Substitutions in a minibinder against a VapC toxin

The starting design is an 89-residue helical minibinder that lays its first helix along the target, a type II toxin-antitoxin system VapC family toxin from Algiphilus. All structures and binding effects here are computed from modelled interfaces, not measured.

Target sequence: MKALVVDASIIIKWFIVDDEGDREQAVRLRDAIAQERLTALAPGLALYEVGNTLGRRIPEDAPLAMSALQRMPLRLCSPEPEEIERGLTLVREHGVTFYDAVYHAMALHREGQLITADRRYIDRVAATGSATLLADWSPT

Starting design: NLKAKNELITVSVKIELKEKFKDDDVRKKIDKLAKKMKKAFEKADEETSKEEIFEAAIEILKKVFPNISDDDIDEMIEIVKKEFESLFG

Co-folded model of the target and the binder:
Amino acid sequence: MKALVVDASIIIKWFIVDDEGDREQAVRLRDAIAQERLTALAPGLALYEVGNTLGRRIPEDAPLAMSALQRMPLRLCSPEPEEIERGLTLVREHGVTFYDAVYHAMALHREGQLITADRRYIDRVAATGSATLLADWSPT
Amino acid sequence: NLKAKNELITVSVKIELKEKFKDDDVRKKIDKLAKKMKKAFEKADEETSKEEIFEAAIEILKKVFPNISDDDIDEMIEIVKKEFESLFG
Repeated sequence: MKALVVDASIIIKWFIVDDEGDREQAVRLRDAIAQERLTALAPGLALYEVGNTLGRRIPEDAPLAMSALQRMPLRLCSPEPEEIERGLTLVREHGVTFYDAVYHAMALHREGQLITADRRYIDRVAATGSATLLADWSPT
Repeated sequence: NLKAKNELITVSVKIELKEKFKDDDVRKKIDKLAKKMKKAFEKADEETSKEEIFEAAIEILKKVFPNISDDDIDEMIEIVKKEFESLFG
């Protein structure tokens, strides 16, 4: 089964409700990961990005949310040297931040798929492949 | 794994209830509900059925909100039920 790389924009939707219309997809992905119906991973950076957002936006709920996240069967990985190099290529070629690019680089190097809610990132890198907008994702 | 699902249920119920109920006193009771659910679910093991976990959550909900309107308690119960059905199938 192809591994999915989830970024902070996906994980944040598990804990902060917004009006973007893709929450059903976010919940389906959350549940599939929790039920271990797919292989999911992220760079360790994800904890810091999610913690920063939850701590600022839902400070009273953030500790419980982070505890739940850390128990999820989501593999937190250190980026490999080749993934760092790929991420820097994405920065150079598409003008994205390295913080965003490292998720995509991990997906590229591991022959997986990045799932992200970030439409701006997708628009900048769409030709590269291995990235799917959350709203277009389905478990099948 | 059961511990991950139990913690996820606890936080998702807390978030969904706080999204629906904005009154500060109700939101403080939602915090109390989440703490009691977490404590109760720490005792669950792999042989504890999803129905037992759900029933425990409903019992705790009714104890935390003993004087809430019938319409509000029914809505809270439906939110808890929906999160359980989503996560446990």

On helix 1, Leu8 rests against target Arg30, and Val11 and Ile15 against target Phe15. Salt bridges join Glu7 to target Arg71, Lys14 and Lys18 to target Asp61, and Glu16 to target Arg23. Helix 4 reaches target Arg30, Asp31 and Gln35.

Target residues are always labelled as such; all others are the binder's. Each step alters the parent sequence, meaning the best design so far, and only improvements are carried forward.

Is the p.Leu8Phe variant a poorer binder than the starting design?

Prediction: Yes, a poorer binder. Leu8 lies against target Arg30, and a rigid aromatic ring may fit badly there, though the variant cannot be placed reliably.

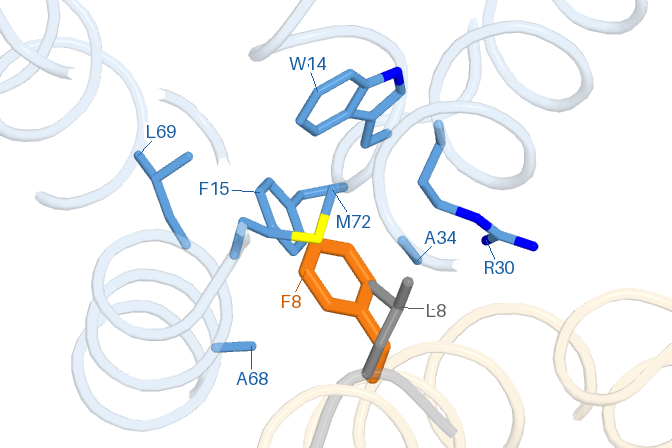
The p.Leu8Phe site, with the old side chain gray, the new one orange, and target residues including Phe15 and Arg30 blue. Here and below, any dashes link polar atoms that lie close in one sampled model; the description keeps to bonds found in a majority of the models.

What happens to affinity when p.Ala4Gln/p.Lys5Asn is introduced?

Prediction: Affinity rises, and both substitutions are kept. Ala4 and Lys5 leaned on target Arg71 and Gln35, respectively. Now Gln4 touches target Pro73 and hydrogen-bonds to the backbone of target Arg71, while Asn5 bonds to that of target Ala34. Either amide may help anchor the start of helix 1.

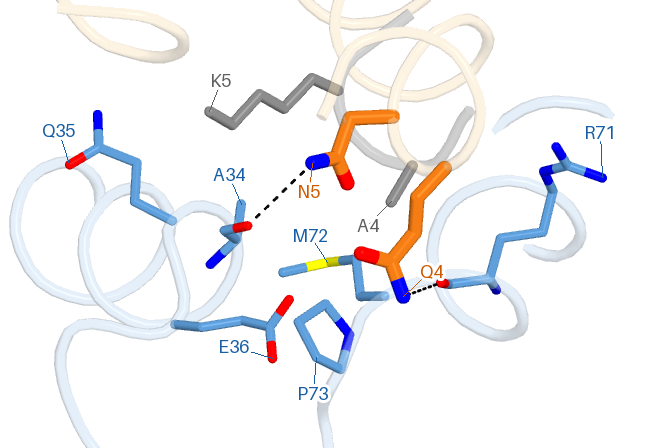
The p.Ala4Gln/p.Lys5Asn sites with target Ala34, Arg71 and Pro73.

Should you expect p.Gln4Ala/p.Glu7Met to boost binding?

Prediction: No, expect a steep decline. Met7 keeps most of the glutamate's packing but loses its bonds to target Ser67 and Arg71. Positions 3 to 5 also lose their hydrogen bonds, so the damage cannot be pinned on Met7.

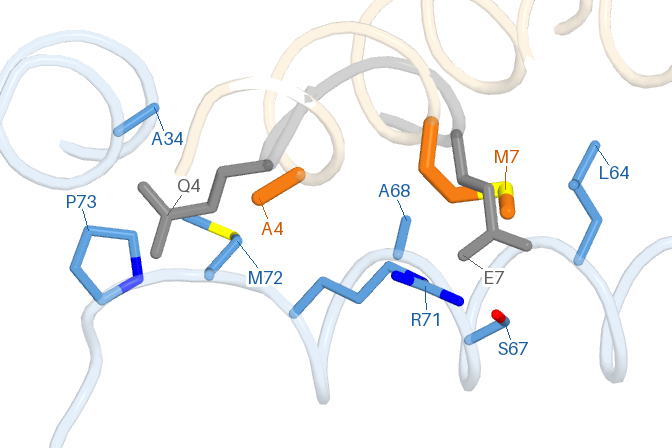
The p.Gln4Ala/p.Glu7Met sites with target Ser67, Arg71 and Pro73.

Is p.Thr10Asp/p.Lys18Tyr an improvement over the parent sequence?

Prediction: No, it is a long way backward. Thr10 only grazed target Leu64, while Lys18 paired with target Asp61. No dependable pose emerges, but a more negative helix plausibly suits this acidic neighborhood poorly.

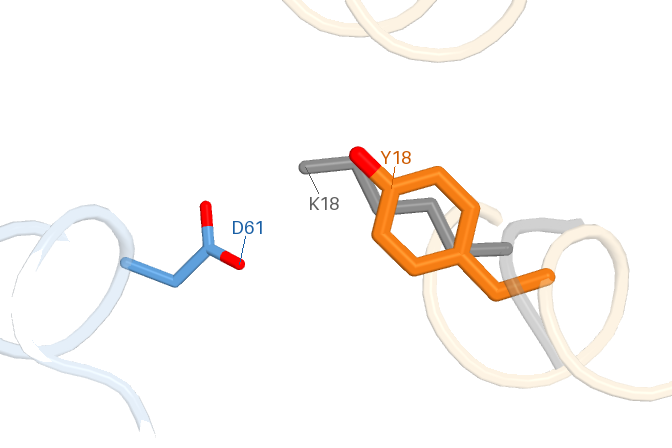
The p.Lys18Tyr site with target Asp61.

Can you make p.Gln4Met/p.Val11Trp without losing binding?

Prediction: No, binding likely drops sharply. Met4 gives up target Pro73. Trp11 keeps the valine's partners and adds target Trp14, Ile58 and Asp61, yet Lys3, Asn5 and Lys14 lose existing contacts. The bulky ring may unseat the helix.

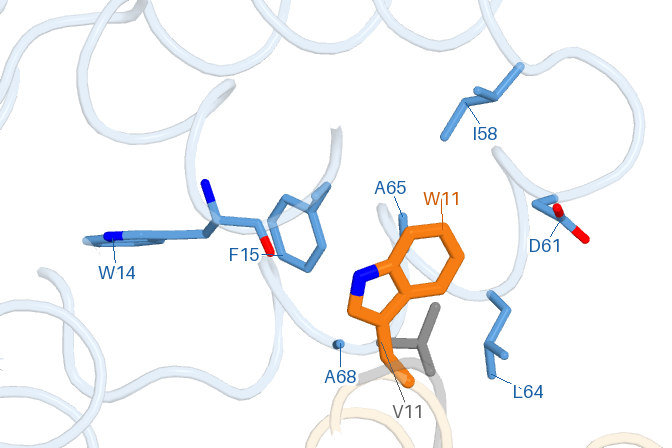
The p.Val11Trp site with target Trp14, Phe15 and Leu64.

Should p.Glu7Ile/p.Ser12Trp be considered a gain-of-binding variant?

Prediction: No, it loses binding heavily. Ile7 retains only packing against target Arg71. Trp12 trades a hydrogen bond to target Arg30 for packing against target Trp14, Phe15 and Arg30, and positions 3 to 5 shed contacts. Either substitution could be responsible.

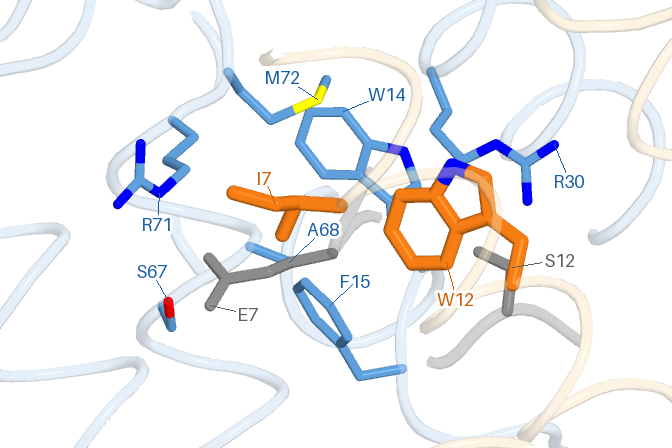
The p.Glu7Ile/p.Ser12Trp sites with target Phe15, Arg30 and Arg71.

Is the p.Asp31Asn variant a poorer binder than the parent sequence?

Prediction: No, it is a better binder, and it becomes the parent sequence. The binder's Asp31, on helix 2, sat near the like charges of target Glu60 and Asp61. Asparagine, similar in shape but neutral, presumably relieves that repulsion, and it hydrogen-bonds to target Glu60.

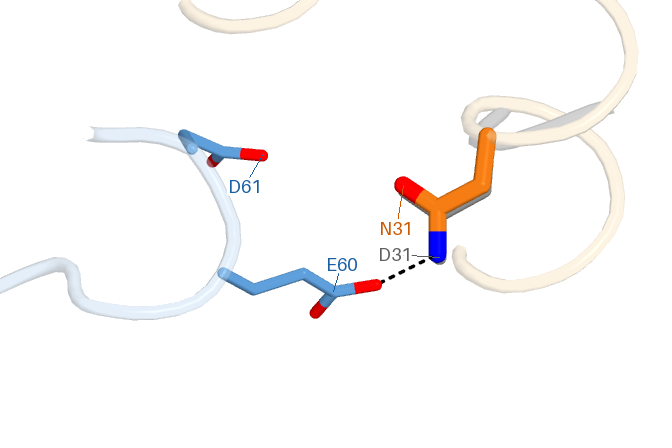
The p.Asp31Asn site with target Glu60 and Asp61.

What happens to affinity with p.Asn5Val/p.Glu16Tyr?

Prediction: Affinity falls steeply. The variant's placement is uncertain, but valine lacks the amide that bonded to target Ala34, and tyrosine lacks the charge that paired with target Arg23. Either loss may matter.

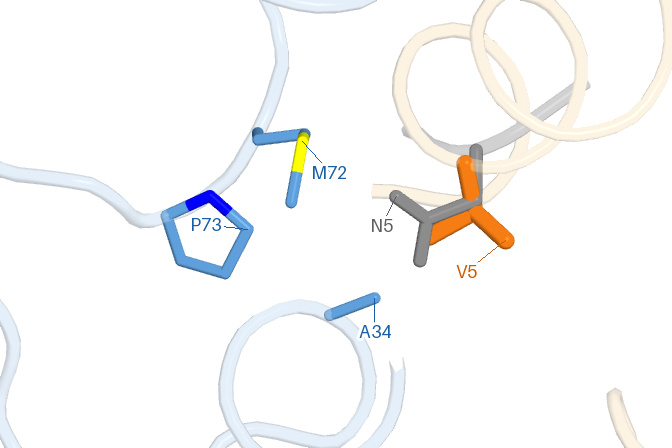
The p.Asn5Val site, laid onto the parent sequence's pose, with target Ala34, Met72 and Pro73.

Should you expect p.Glu7Leu/p.Glu19His to boost binding?

Prediction: Yes, a boost is likely, and both are kept. Leu7 gives up the glutamate's polar bonds but still lies against target Ser67, Ala68 and Arg71. His19 touches target Val17 as Glu19 did, and Gln4 loses its hydrogen bond. These contacts do not explain the gain.

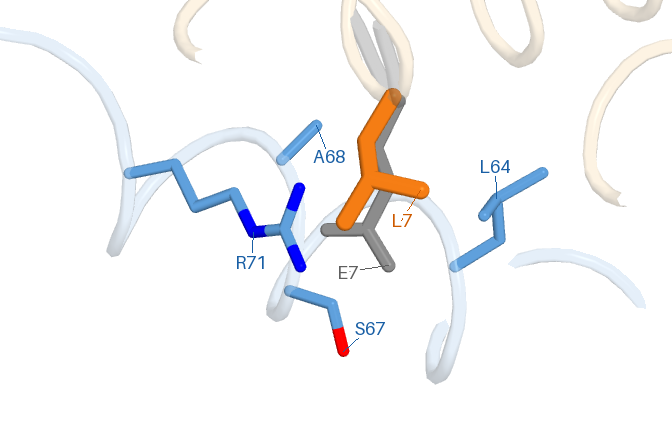
The p.Glu7Leu site with target Ser67, Ala68 and Arg71.

Is p.Gln4Met/p.Asn31Asp an improvement over the parent sequence?

Prediction: No, it is a major setback. Met4 leaves target Pro73 and only brushes target Arg71, while Asn5 loses its hydrogen bond. Restoring the binder's Asp31 probably revives repulsion from target Glu60 and Asp61.

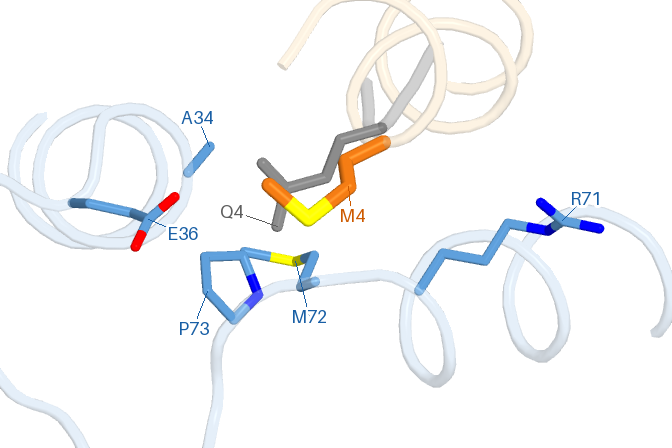
The p.Gln4Met site with target Arg71 and Pro73.

Can you make p.Leu8Met without losing binding?

Prediction: Yes, binding should hold steady. Flexible methionine meets the same partners as leucine, target Phe15, Arg30, Ala68 and Met72, and apparently fills the space as well. Leu8 stays.

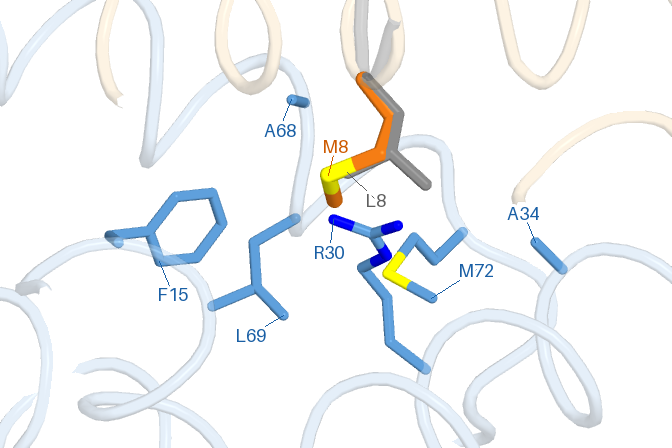
The p.Leu8Met site with target Phe15, Arg30, Ala68 and Met72.

Does p.Leu8Val/p.Val11Ile count as a gain-of-binding variant?

Prediction: No, it loses binding. The shorter Val8 no longer reaches target Phe15 or Arg30, while position 11 keeps its partners. Underfilling at position 8 is a plausible cause, though Ile11 may contribute.

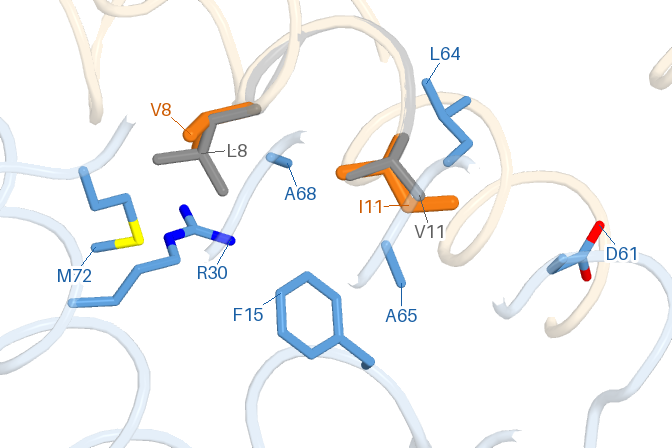
The p.Leu8Val/p.Val11Ile sites with target Phe15, Arg30 and Leu64.

Is the p.Glu16Lys/p.Leu87Phe variant a poorer binder than the parent sequence?

Prediction: Yes, far poorer. Lys16 replaces the salt bridge to target Arg23 with a like charge, a probable penalty. On helix 4, Phe87 shifts packing from target Asp31 to target Arg30, an effect that cannot be judged separately.

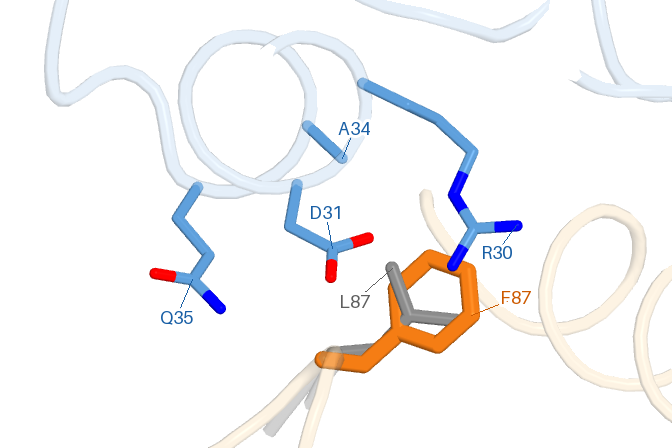
The p.Leu87Phe site with target Arg30, Asp31 and Gln35.

What happens to affinity when p.Val11Ala/p.Ile15Leu is introduced?

Prediction: Affinity rises, and both are carried forward. Ala11 withdraws from target Phe15 and Ala65 but keeps target Leu64, while Leu15 holds target Phe15 and adds target Asp61. Glu16 and His19 gain contacts with the loop at target Val17 and Asp18, suggesting that the pair lets the helix settle closer there.

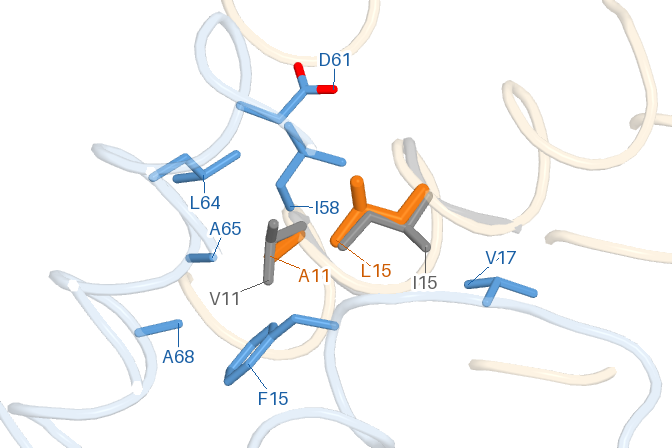
The p.Val11Ala/p.Ile15Leu sites with target Phe15, Asp61 and Leu64.

Should you expect p.Ala11Met/p.Lys14Asn to boost binding?

Prediction: No, expect a large decline. Met11 regains target Phe15 and Ala65, but Asn14 reduces the salt bridge with target Asp61 to a hydrogen bond, and Lys18 and His19 lose polar contacts. Added bulk and lost charge may both hurt.

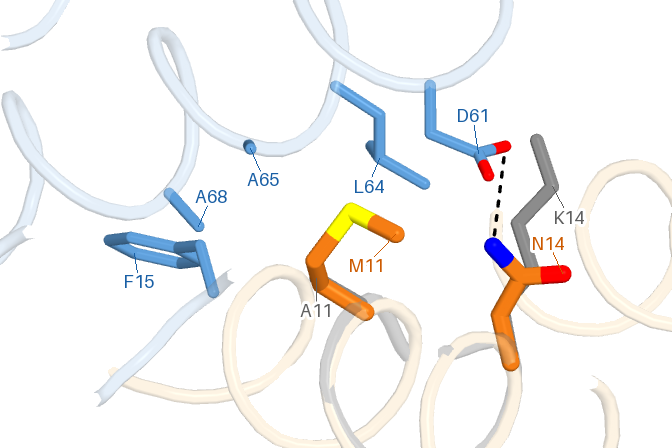
The p.Ala11Met/p.Lys14Asn sites with target Phe15, Asp61 and Ala65.

Is p.Lys39Glu/p.Ala44Val an improvement over the parent sequence?

Prediction: No, it is on par, and is not kept. Position 39 on helix 2 and position 44 in a loop make no lasting target contact before or after, which probably explains the indifference.

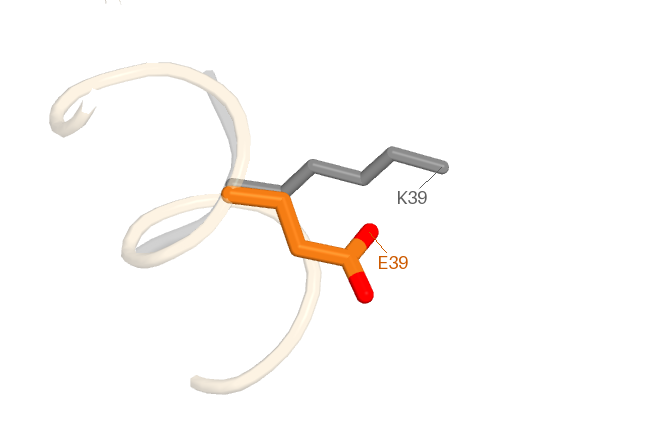
The p.Lys39Glu site, with no target residue near enough to draw.

Can you make p.Ser12Thr/p.Ser86Ala without losing binding?

Prediction: Yes, binding should hold steady. Thr12 rests against target Arg30, which serine only skimmed, while Ala86 loses a hydrogen bond to target Asp31. The effects may be small or may cancel, and the parent sequence stands.

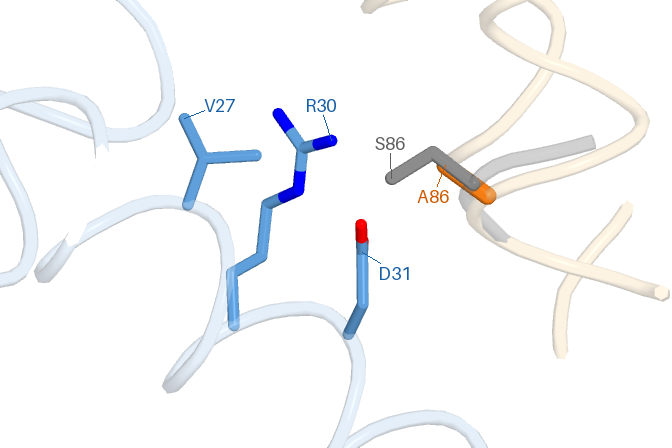
The p.Ser86Ala site with target Val27, Arg30 and Asp31.

Should p.Leu15Val/p.Lys18Tyr be considered a gain-of-binding variant?

Prediction: No, it loses a great deal of binding. Leu15 touched target Phe15 and Asp61, and Lys18 bridged to target Glu60 and Asp61. Shorter reach and lost charge are possible causes, but there is no trustworthy pose to check.

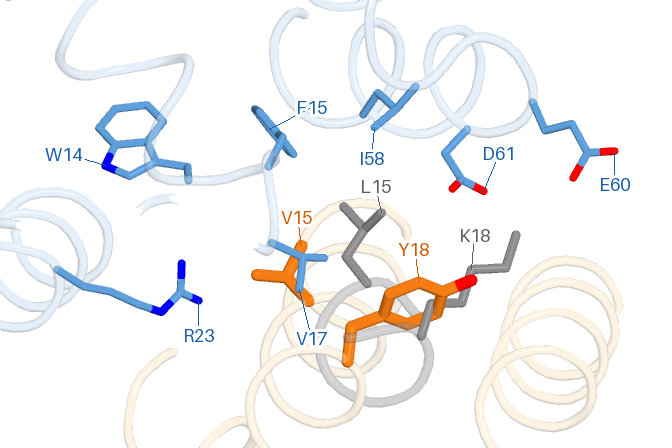
The p.Leu15Val/p.Lys18Tyr sites with target Phe15, Glu60 and Asp61.

Does p.Lys18Tyr alone make a poorer binder than the parent sequence?

Prediction: Yes, a poorer binder. Tyrosine forfeits the salt bridges and scarcely reaches target Asp61, and Asn31 loses its bond to target Glu60. New contacts near the start of helix 1 do not compensate, suggesting that positive charge matters here. The milder loss than in the previous step implies that Val15 also hurt.

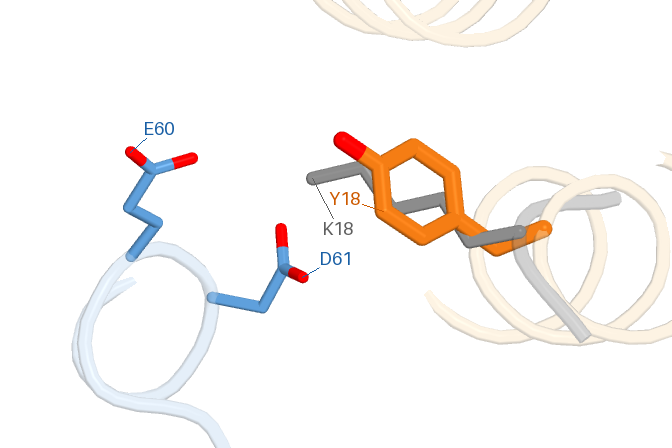
The p.Lys18Tyr site with target Glu60 and Asp61.

The best design overall carries p.Ala4Gln/p.Lys5Asn/p.Glu7Leu/p.Val11Ala/p.Ile15Leu/p.Glu19His/p.Asp31Asn. It is predicted to bind far better than the starting design, with a confidently modelled interface.

Final design: NLKQNNLLITASVKLELKHKFKDDDVRKKINKLAKKMKKAFEKADEETSKEEIFEAAIEILKKVFPNISDDDIDEMIEIVKKEFESLFG

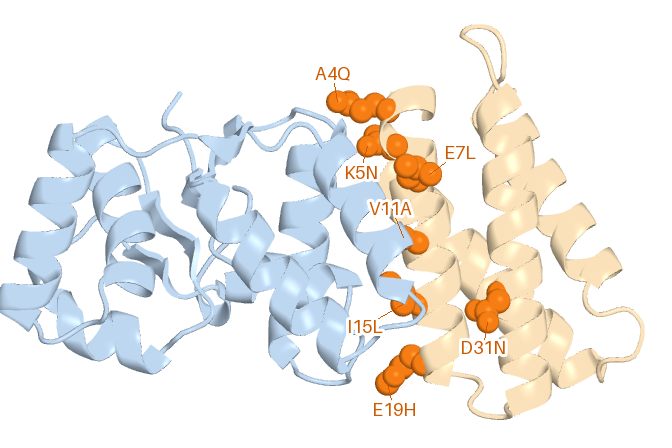
The final complex, with the target pale blue, the binder pale orange, and side chains that differ from the start as orange spheres.

For this target, the predictions favor an interface carried by helix 1, with a nonpolar core of moderate size: leucine or methionine at position 8, and small Ala11 paired with Leu15, around target Phe15 and Leu64. Leu7 against target Ala68 and Arg71 is favored together with His19 at the loop around target Val17, and the amides Gln4 and Asn5 are likewise supported only as a pair.

Around that core, the predictions favor complementary polar groups. Lys14, Lys18 and neutral Asn31 face the acidic patch of target Glu60 and Asp61, with single substitutions supporting the latter two, and Glu16 faces target Arg23. On helix 4, Glu83 pairs with target Arg30, while Ser86 and Leu87 meet target Asp31 and Gln35.

The predictions argue against phenylalanine at position 8, tyrosine at 18 and aspartate at 31. With less certainty, because these came in pairs, they also disfavor valine at 8 or 15, bulky side chains at 11 or 12, removing the amides at 4 and 5, and losing the charges at 14 and 16.